Edits to a minibinder for a Knr4/Smi1-like protein

The target is a Knr4/Smi1-like domain-containing protein from Bacillales, possibly a single domain of it.

Target sequence: MTEWRFAEEPIGETTVKKIEKALDIKFPSDYVTTILNNNGARPKKKIFDFKNTKGAVFNRLHGLTEDSSSFILEVLEDYQDGRMLPGIVPFACDPFGKEICFDYRLNKENPSVVFWDHEIAYEDPDKALSHICDSFTELVNKLYKE

The starting binder has 91 residues: DRAIRRALDEIRAIIDAGADPDALRRLLRRVEREHNVRDRRIRFIIQLIRVLIRFFARLRAAGPTERSRRRAKRIARRWLRSVRDEPLDDN

Backbone model:
């Protein structure tokens, strides 16, 4: 079980539905269960590995409210010129300009989890995405310290 | 902790003053000289400064508009907050 730290005020399902409508998506239920009481929170275990990447950092969840320190709609809007492909929704970030995203392009009901690199996207948006795993829960279960 | 906060405040000041990549390079050299670079939090700060240098150098080379400068500044501030809010003490 992952401990979440520094959560902002709890949010309601109405807030989640408002964001889903704005993005024209449905968030996975495991993510929703977490974000309701952990808006904008940081995991205590924050390091993960995938494919050819070791030591990636899960910094924090983006928040679903306008007053969040990292509001998800502002984050997505900011990356429109950063060539984030349609169907990619950043739900968390690292500290260094990368995003952890749901990828809805192949399955709108069950998105996979991908890593997005802004520096690669600047040159070629099609190469900026790397597969991490198949669900939010799978990612959270991969987190470790050090 | 104070050294980490001071460095982050200086990054923010450079971003707010127009995000000059040369100012960021000067800060990077000072941080590397004055701090224990084996410290994980100092290494995070160094990595952030390097990312910011490349980010704003690319922006300048692309011929930025006032709108794209404002967006880039907002993005950079968000990245900085991500590093700043990292707790210093972990169990």
């Amino acid at each position: 079980m992952t401990e979440w730290r520094f959560a902002e005020e709890p949010i309601g399902e109405t807030t989640v539905k408002k964001i889903e409508k704005a993005l024209d998506i449905k968030f996975p239920s495991d993510y929703v269960t977490t974000i309701l009481n952990n808006n904008g929170a940081r995991p205590k275990k924050k390091i993960f590995d995938f494919k050819n990447t070791k030591g990636a950092v899960f910094n924090r969840l983006h928040g679903l409210t306008e007053d969040s320190s990292s509001f998800i709609l502002e984050v997505l809007e900011d990356y429109q010129d950063g060539r984030m492909l349609p169907g990619i929704v950043p739900f968390a970030c690292d500290p260094f300009g990368k995003e952890i995203c749901f990828d809805y392009r192949l399955n709108k009901e069950n998105p996979s989890v991908v890593f997005w690199d802004h520096e690669i996207a600047y040159e070629d948006p099609d190469k900026a995405l790397s597969h991490i795993c198949d669900s939010f829960t799978e990612l959270v279960n991969k987190l470790y310290k050090e | 902790d104070r050294a980490i906060r001071r460095a982050l405040d200086e990054i923010r000041a450079i971003i707010d003053a127009g995000a000059d990549p040369d100012a960021l390079r000067r800060l990077l050299r000072r941080v590397e000289r004055e701090h224990n670079v084996r410290d994980r939090r100092i290494r995070f700060i160094i990595q952030l400064i390097r990312v910011l240098i490349r980010f704003f150098a690319r922006l300048r080379a692309a011929g930025p508009t006032e709108r794209s400068r404002r967006r880039a500044k907002r993005i950079a501030r968000r990245w900085l907050r991500s590093v700043r809010d990292e707790p210093l003490d972990d169990n």

The site on the target includes a nonpolar loop at P95, F96 and G97, acidic helix residues E74, D78 and E119, and basic loop residues R42 and K46. The binder meets it mainly through helices 3 and 4. Structures and binding outcomes alike are computed, with no affinity measurements behind them.

Each candidate is made from the incumbent, the best design so far, and compared with it. Residues belong to the binder unless marked as the target's.

1. Following R71K, R78Y and V83I, how does the binder compare with the incumbent? It is predicted to bind far worse. On helix 4, R78 lies against target V75 and forms a salt bridge with target D78. Tyrosine instead meets target H62, S70 and C93 and hydrogen-bonds to target E99. K71 and I83 retain their predecessors' contacts, so the lost charge pair is the likeliest cause.

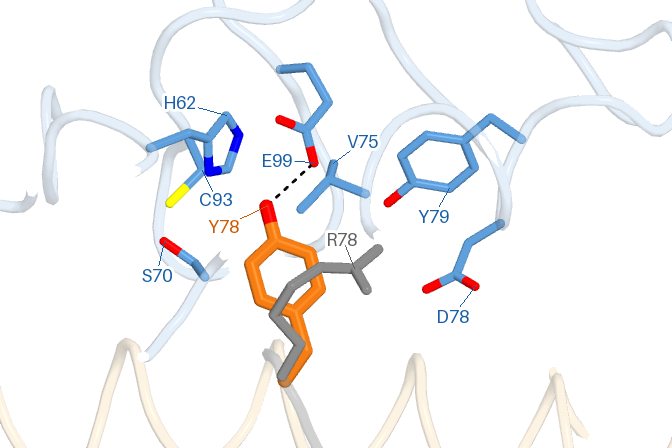
R78Y near target S70, V75, D78 and E99, with the old side chain gray, the new one orange and target residues blue. The close-ups each come from a single predicted structure, whose polar contacts are dashed; some don't hold up in repeat predictions, and the text doesn't count them.

2. Is a colleague right that R74K, D85E and E86Q weaken binding? No, predicted binding is comparable, and the incumbent stays. These helix 4 edits preserve salt bridges from position 74 to target D78 and from 85 to target R60. Neutral Q86 gives up bridges to target R42 and K46, a loss apparently tolerable in this combination.

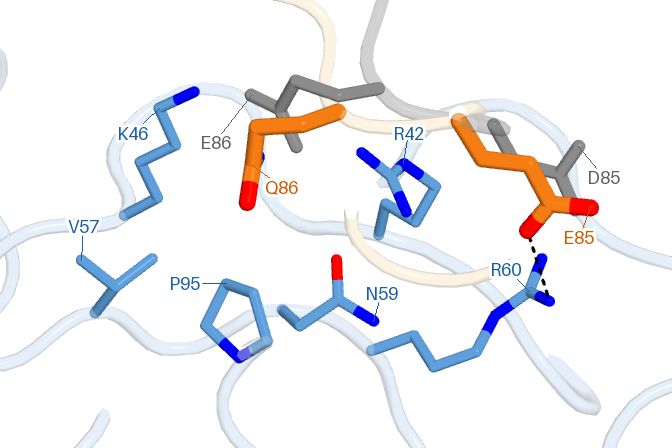
E86Q and D85E beside target R42, K46, N59 and R60.

3. F44M, W79Y and D85E: keep or toss? Toss, since modelled binding worsens. M44 on helix 3 still touches target F96, and E85 keeps its salt bridges. Tyrosine at 79 hydrogen-bonds to target Y79 and H118 but lacks tryptophan's packing against that histidine, while nearby I75 and V83 lose contacts. The smaller ring may fill this surface less well.

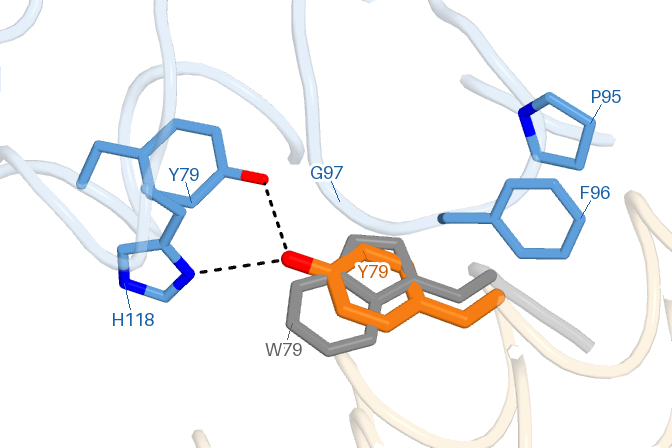
W79Y among target Y79, F96, G97 and H118.

4. Does binding rise after I46V, S82A and D90S? Yes, it is predicted to rise, and this candidate becomes the incumbent. A82 on helix 4 loses serine's side-chain hydrogen bond to target N59 but keeps the backbone bond and rests against target P95. Neither V46 nor S90 makes lasting contact, though D89 gains a salt bridge to target K46. A small nonpolar residue may suit position 82, but no edit is isolated.

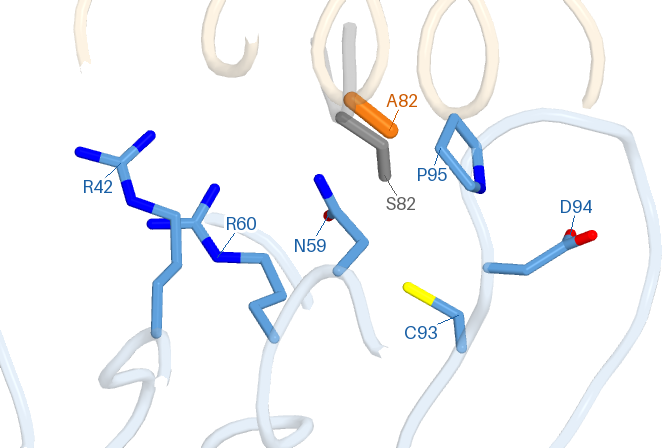
S82A beside target N59, D94 and P95.

5. Are R54Y, R58K and R74L likely to make the binder stickier? No, it is predicted to be far less sticky. In the incumbent, R54 and R58 on helix 3 pair with target E119, and R74 pairs with target D78. Removing two positive charges opposite these acids plausibly hurts, but the candidate cannot be placed reliably, so its contacts are unknown.

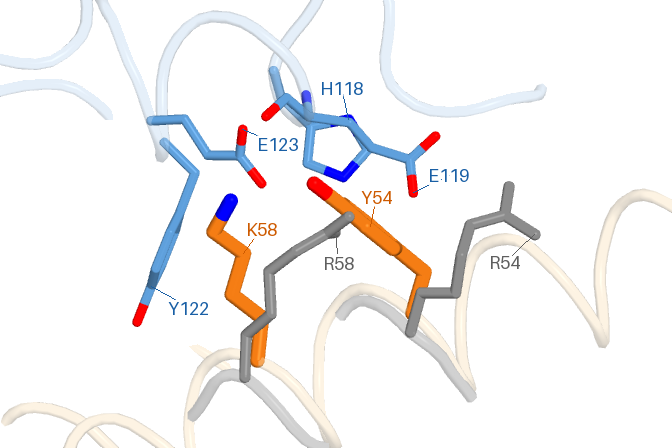
R58K and R54Y laid onto the incumbent's pose, near target E119 and Y122.

6. After V51K, R54K and A82N, how does binding compare? It is predicted to be worse. K51 and K54 on helix 3 both pair with target E119, while R58 loses its hold on that acid. N82 loses alanine's backbone bond to target N59 and its packing against target P95. Competition among the positive charges or a poor fit at 82 could be responsible.

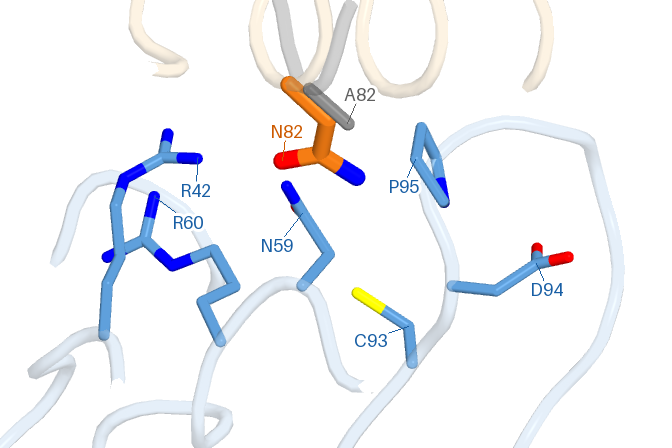
A82N near target N59, R60 and P95.

7. Is it true that R40K, R43A and Q47R give a poorer binder? No, computed binding is about the same, and the incumbent remains. Helix 3 loses the salt bridges from R40 and R43 to target E146, which suggests they are dispensable. R47 lies against target F96 as glutamine does, although it brings a positive charge near target K98.

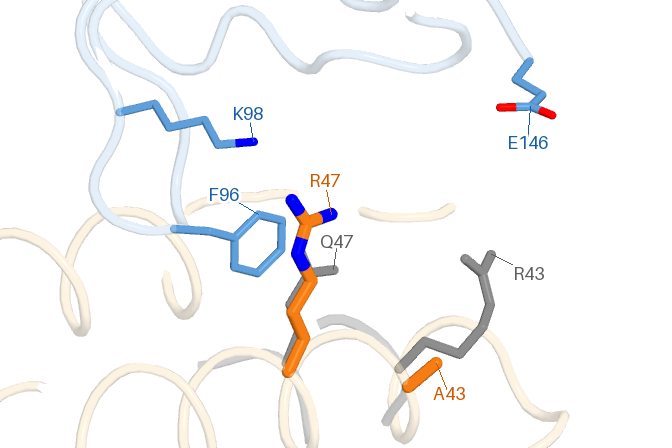
Q47R and R43A with target F96, K98 and E146.

8. Should Q47V, R78Y and W79S be kept or tossed? Tossed, as predicted binding worsens greatly. V47 still meets target F96, but Y78 forfeits the bridge to target D78. S79 trades tryptophan's packing against target G97 and H118 for a hydrogen bond to the backbone of target P95. The binder shifts, suggesting that R78 and W79 help seat helix 4.

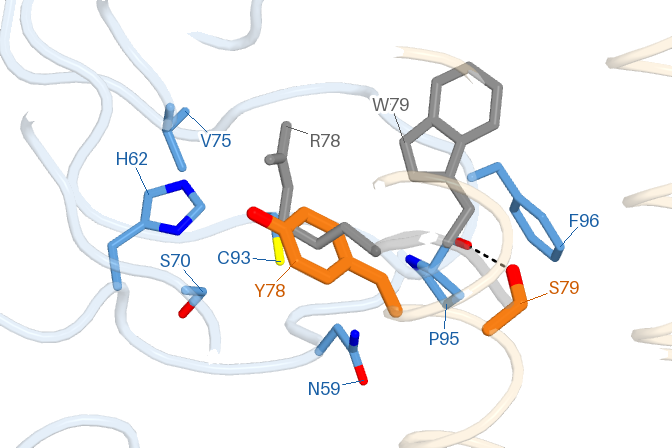
R78Y and W79S near target V75, C93 and P95, with the old binder laid onto the new pose.

9. Do Q47L, L48Q and R58Y raise binding? No, predicted binding falls steeply, and no dependable bound arrangement emerges. On the incumbent's helix 3, Q47 touches target F96, L48 grazes the same loop, and R58 engages target E119 and Y122. Tyrosine cannot replace arginine's salt bridge, which may contribute, but there are no reliable new contacts to check.

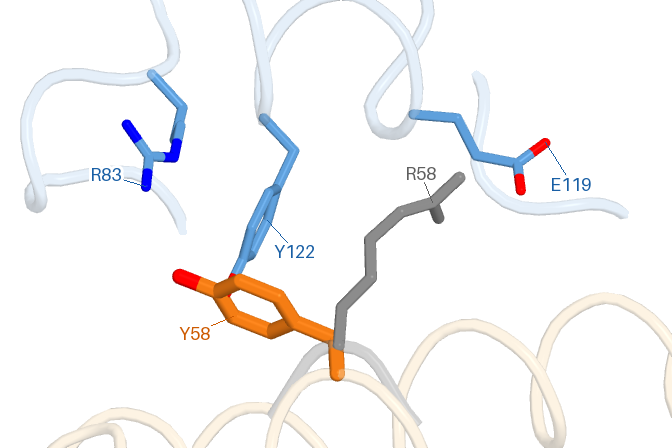
R58Y laid onto the incumbent's pose, near target R83, E119 and Y122.

10. Is the binder likely to be stickier with Q47R, A82V and E86Q? No, it is expected to be less sticky. R47 again approaches target K98, and Q86 loses the bridge to target K46, but both edits appear in earlier neutral candidates. Suspicion therefore falls on V82, whose branched side chain presses against target N59 while the backbone hydrogen bond disappears.

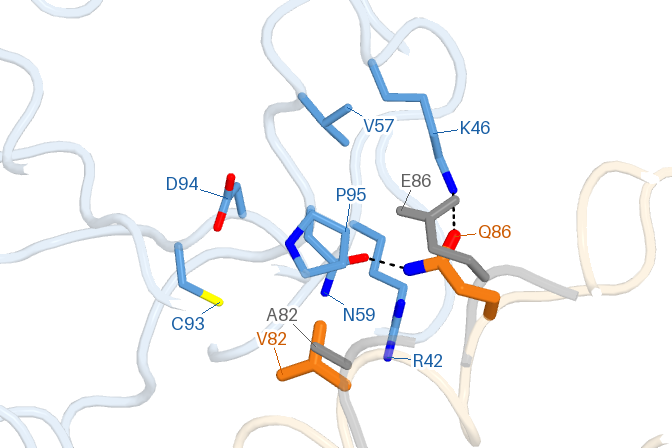
E86Q and A82V beside target K46, N59 and P95.

11. With R40D, V51T and L59F, how does the candidate compare? Its modelled binding is worse. On helix 3, D40 turns attraction to target E146 into a meeting of like charges, and the more polar T51 only brushes target F96, where valine packs. F59, like leucine, makes no stable contact. Either of the first two edits could matter, as could D89's lost salt bridges.

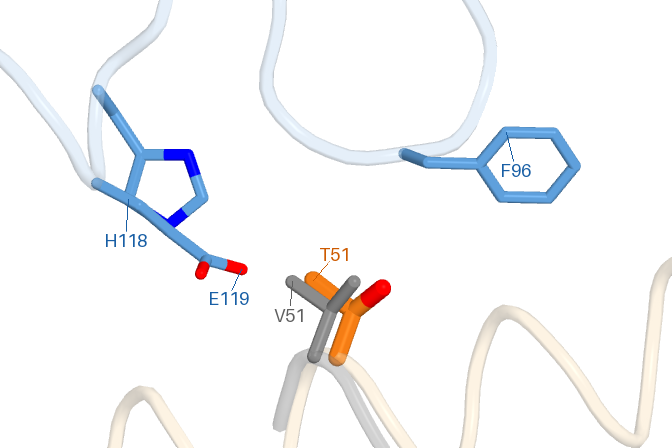
V51T near target F96, H118 and E119.

12. Would a colleague be right to expect weaker binding from F55E, A62R and R71E? Yes, it is predicted to be far weaker, with no trustworthy placement. In the incumbent, F55 rests against target H118, A62 skims target Y122, and R71 contacts target D78 and pairs with target D81. Putting glutamates near this acidic surface probably causes repulsion, besides removing an aromatic contact.

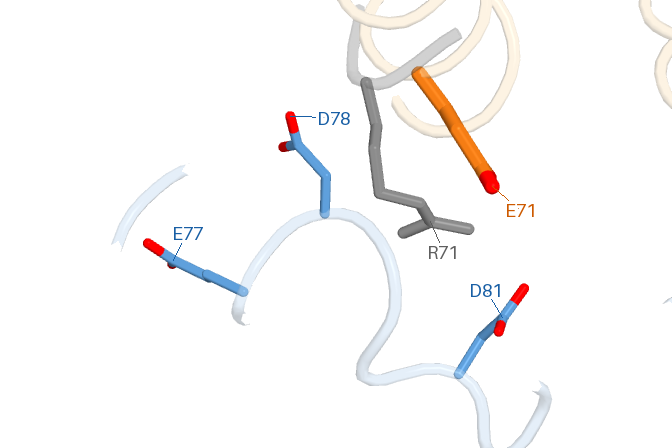
R71E laid onto the incumbent's pose, near target E77, D78 and D81.

13. R74K, D85F and E86Y: keep or toss? Toss, because computed binding worsens. K74 keeps the bridge to target D78. At the end of helix 4, F85 lies against target R42 and Y86 against target K46, V57 and P95, but both positions lose their salt bridges. The aromatic contacts may not repay the removal of both acids.

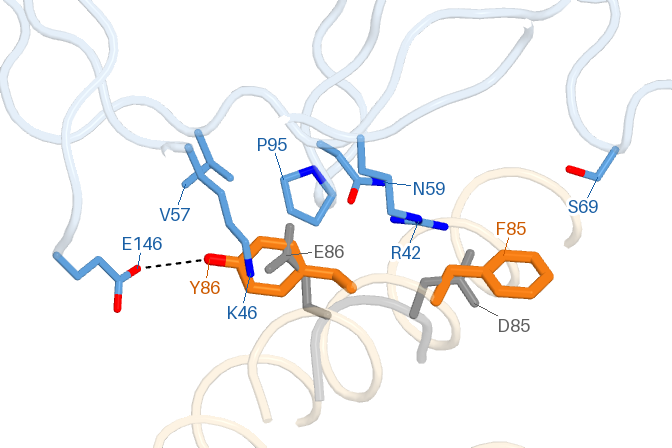
E86Y and D85F among target R42, K46, V57 and P95.

14. Does binding rise after R12L, D85Y and P87V? Yes, predicted binding rises, and all three edits carry forward. Y85 exchanges salt bridges to target R42 and R60 for ring packing against target F6 and R42, while S90 gains a hydrogen bond to target K46. L12 on helix 1 and V87 make no persistent contact. The ring may help, though indirect effects of the other edits remain possible.

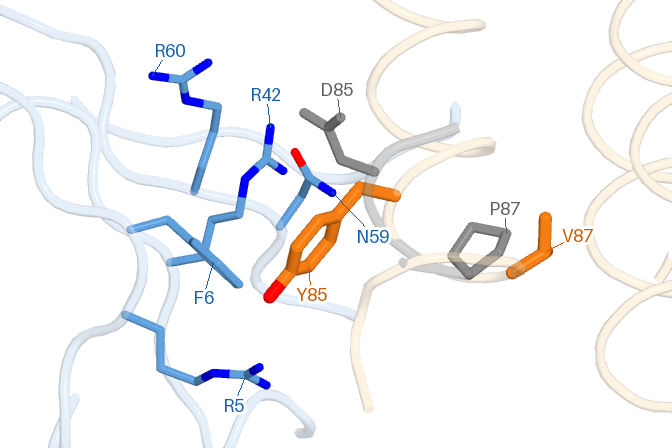
D85Y and P87V near target F6, R42 and R60.

15. Are F44L, V51L and E86D likely to add stickiness? No, the candidate is predicted to be less sticky. L44 keeps contact with target F96 but loses target V57. The shorter D86 still pairs with target K46, yet loses its packing and the hydrogen bond to target N59. These losses apparently outweigh L51's closer contact with target F96 and E119.

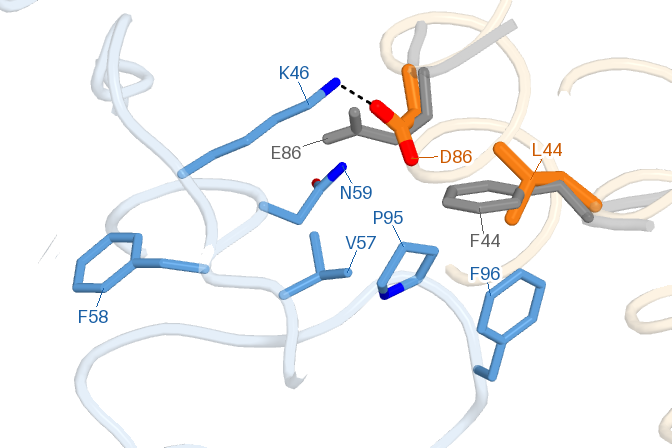
E86D and F44L with target K46, V57, N59 and F96.

16. Following Q47E, A76G and Y85D, how does the binder compare? It is predicted to bind comparably, so the incumbent stands. E47 still touches target F96, and position 76 stays out of contact. Restoring D85 gives up target F6 but recovers the bridge to target R60. The two kinds of contact may be worth about the same, which cautions against crediting tyrosine alone for candidate 14.

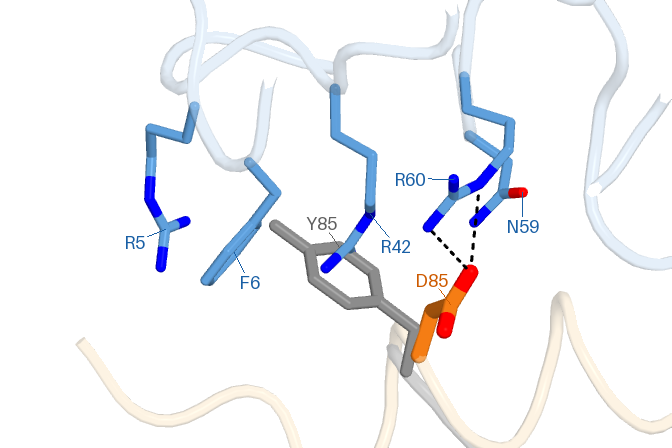
Y85D beside target F6, R42 and R60.

17. Is it true that L48T, R58A and W79F weaken binding? Yes, modelled binding is weaker. Position 48 remains marginal, and A58 still contacts target Y122. F79 reaches target G97 but not H118, and V83 loses its packing on target P95 and F96. As with tyrosine and serine, the inference is that a smaller residue at 79 covers too little surface.

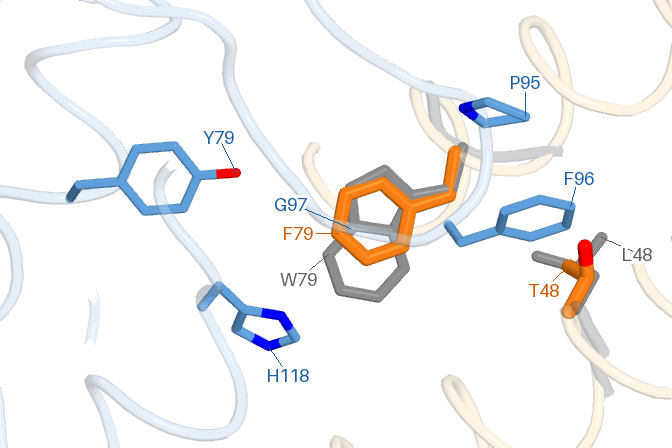
W79F and L48T among target P95, F96, G97 and H118.

18. Keep or toss R58Y, R78V and E86M? Toss, as predicted binding is far worse. Y58 stays against target Y122, and M86 retains packing but loses glutamate's salt bridge and hydrogen bond. Short, uncharged V78 holds neither target V75 nor D78. Losing R78 again accompanies a large drop, although the other edits may share the blame.

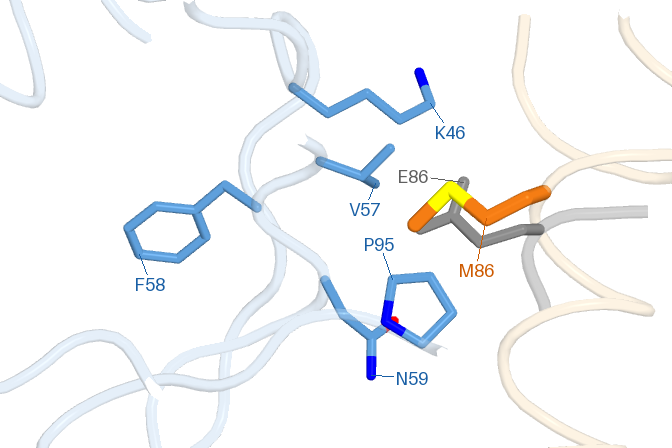
E86M beside target K46, V57, N59 and P95.

The best design is candidate 14, which carries R12L, I46V, S82A, D85Y, P87V and D90S. It is predicted to bind far better than the starting binder, and its interface is modelled with confidence.

Final sequence: DRAIRRALDEILAIIDAGADPDALRRLLRRVEREHNVRDRRIRFIVQLIRVLIRFFARLRAAGPTERSRRRAKRIARRWLRAVRYEVLDSN

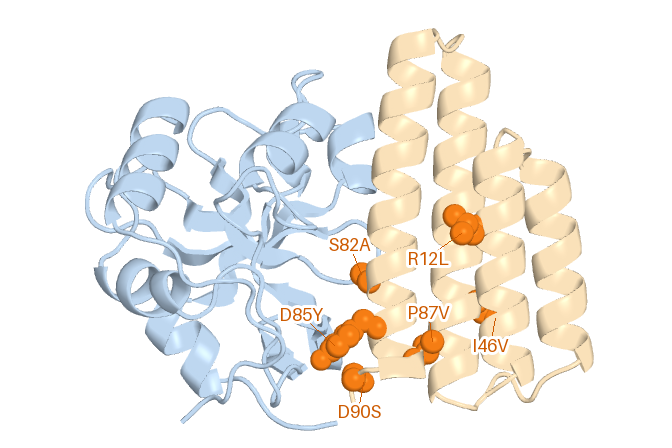
The final complex, with the target pale blue, the binder pale orange and side chains that differ from the start as orange spheres.

What, then, does this target want? Because the edits come in groups, each preference is an inference. The predictions favor positive side chains facing the target's acidic helices: R71, R74 and especially R78 near target D78, and R54 and R58 near target E119 and Y122. Lysine can serve at 74. Around the target's nonpolar loop and its H118, they favor the large rings of F44, F55 and W79, with valine at 51 and 83.

Position 82 does best as alanine, small enough to sit beside target N59 and P95. Glutamate at 86 reaches both target K46 and N59, though glutamine is tolerated in one combination. Position 85 accepts tyrosine or an acid, and position 47 accepts either charge. The predictions argue against placing acids opposite the target's acidic helices, replacing R78, shrinking W79, enlarging A82, or making both 85 and 86 aromatic.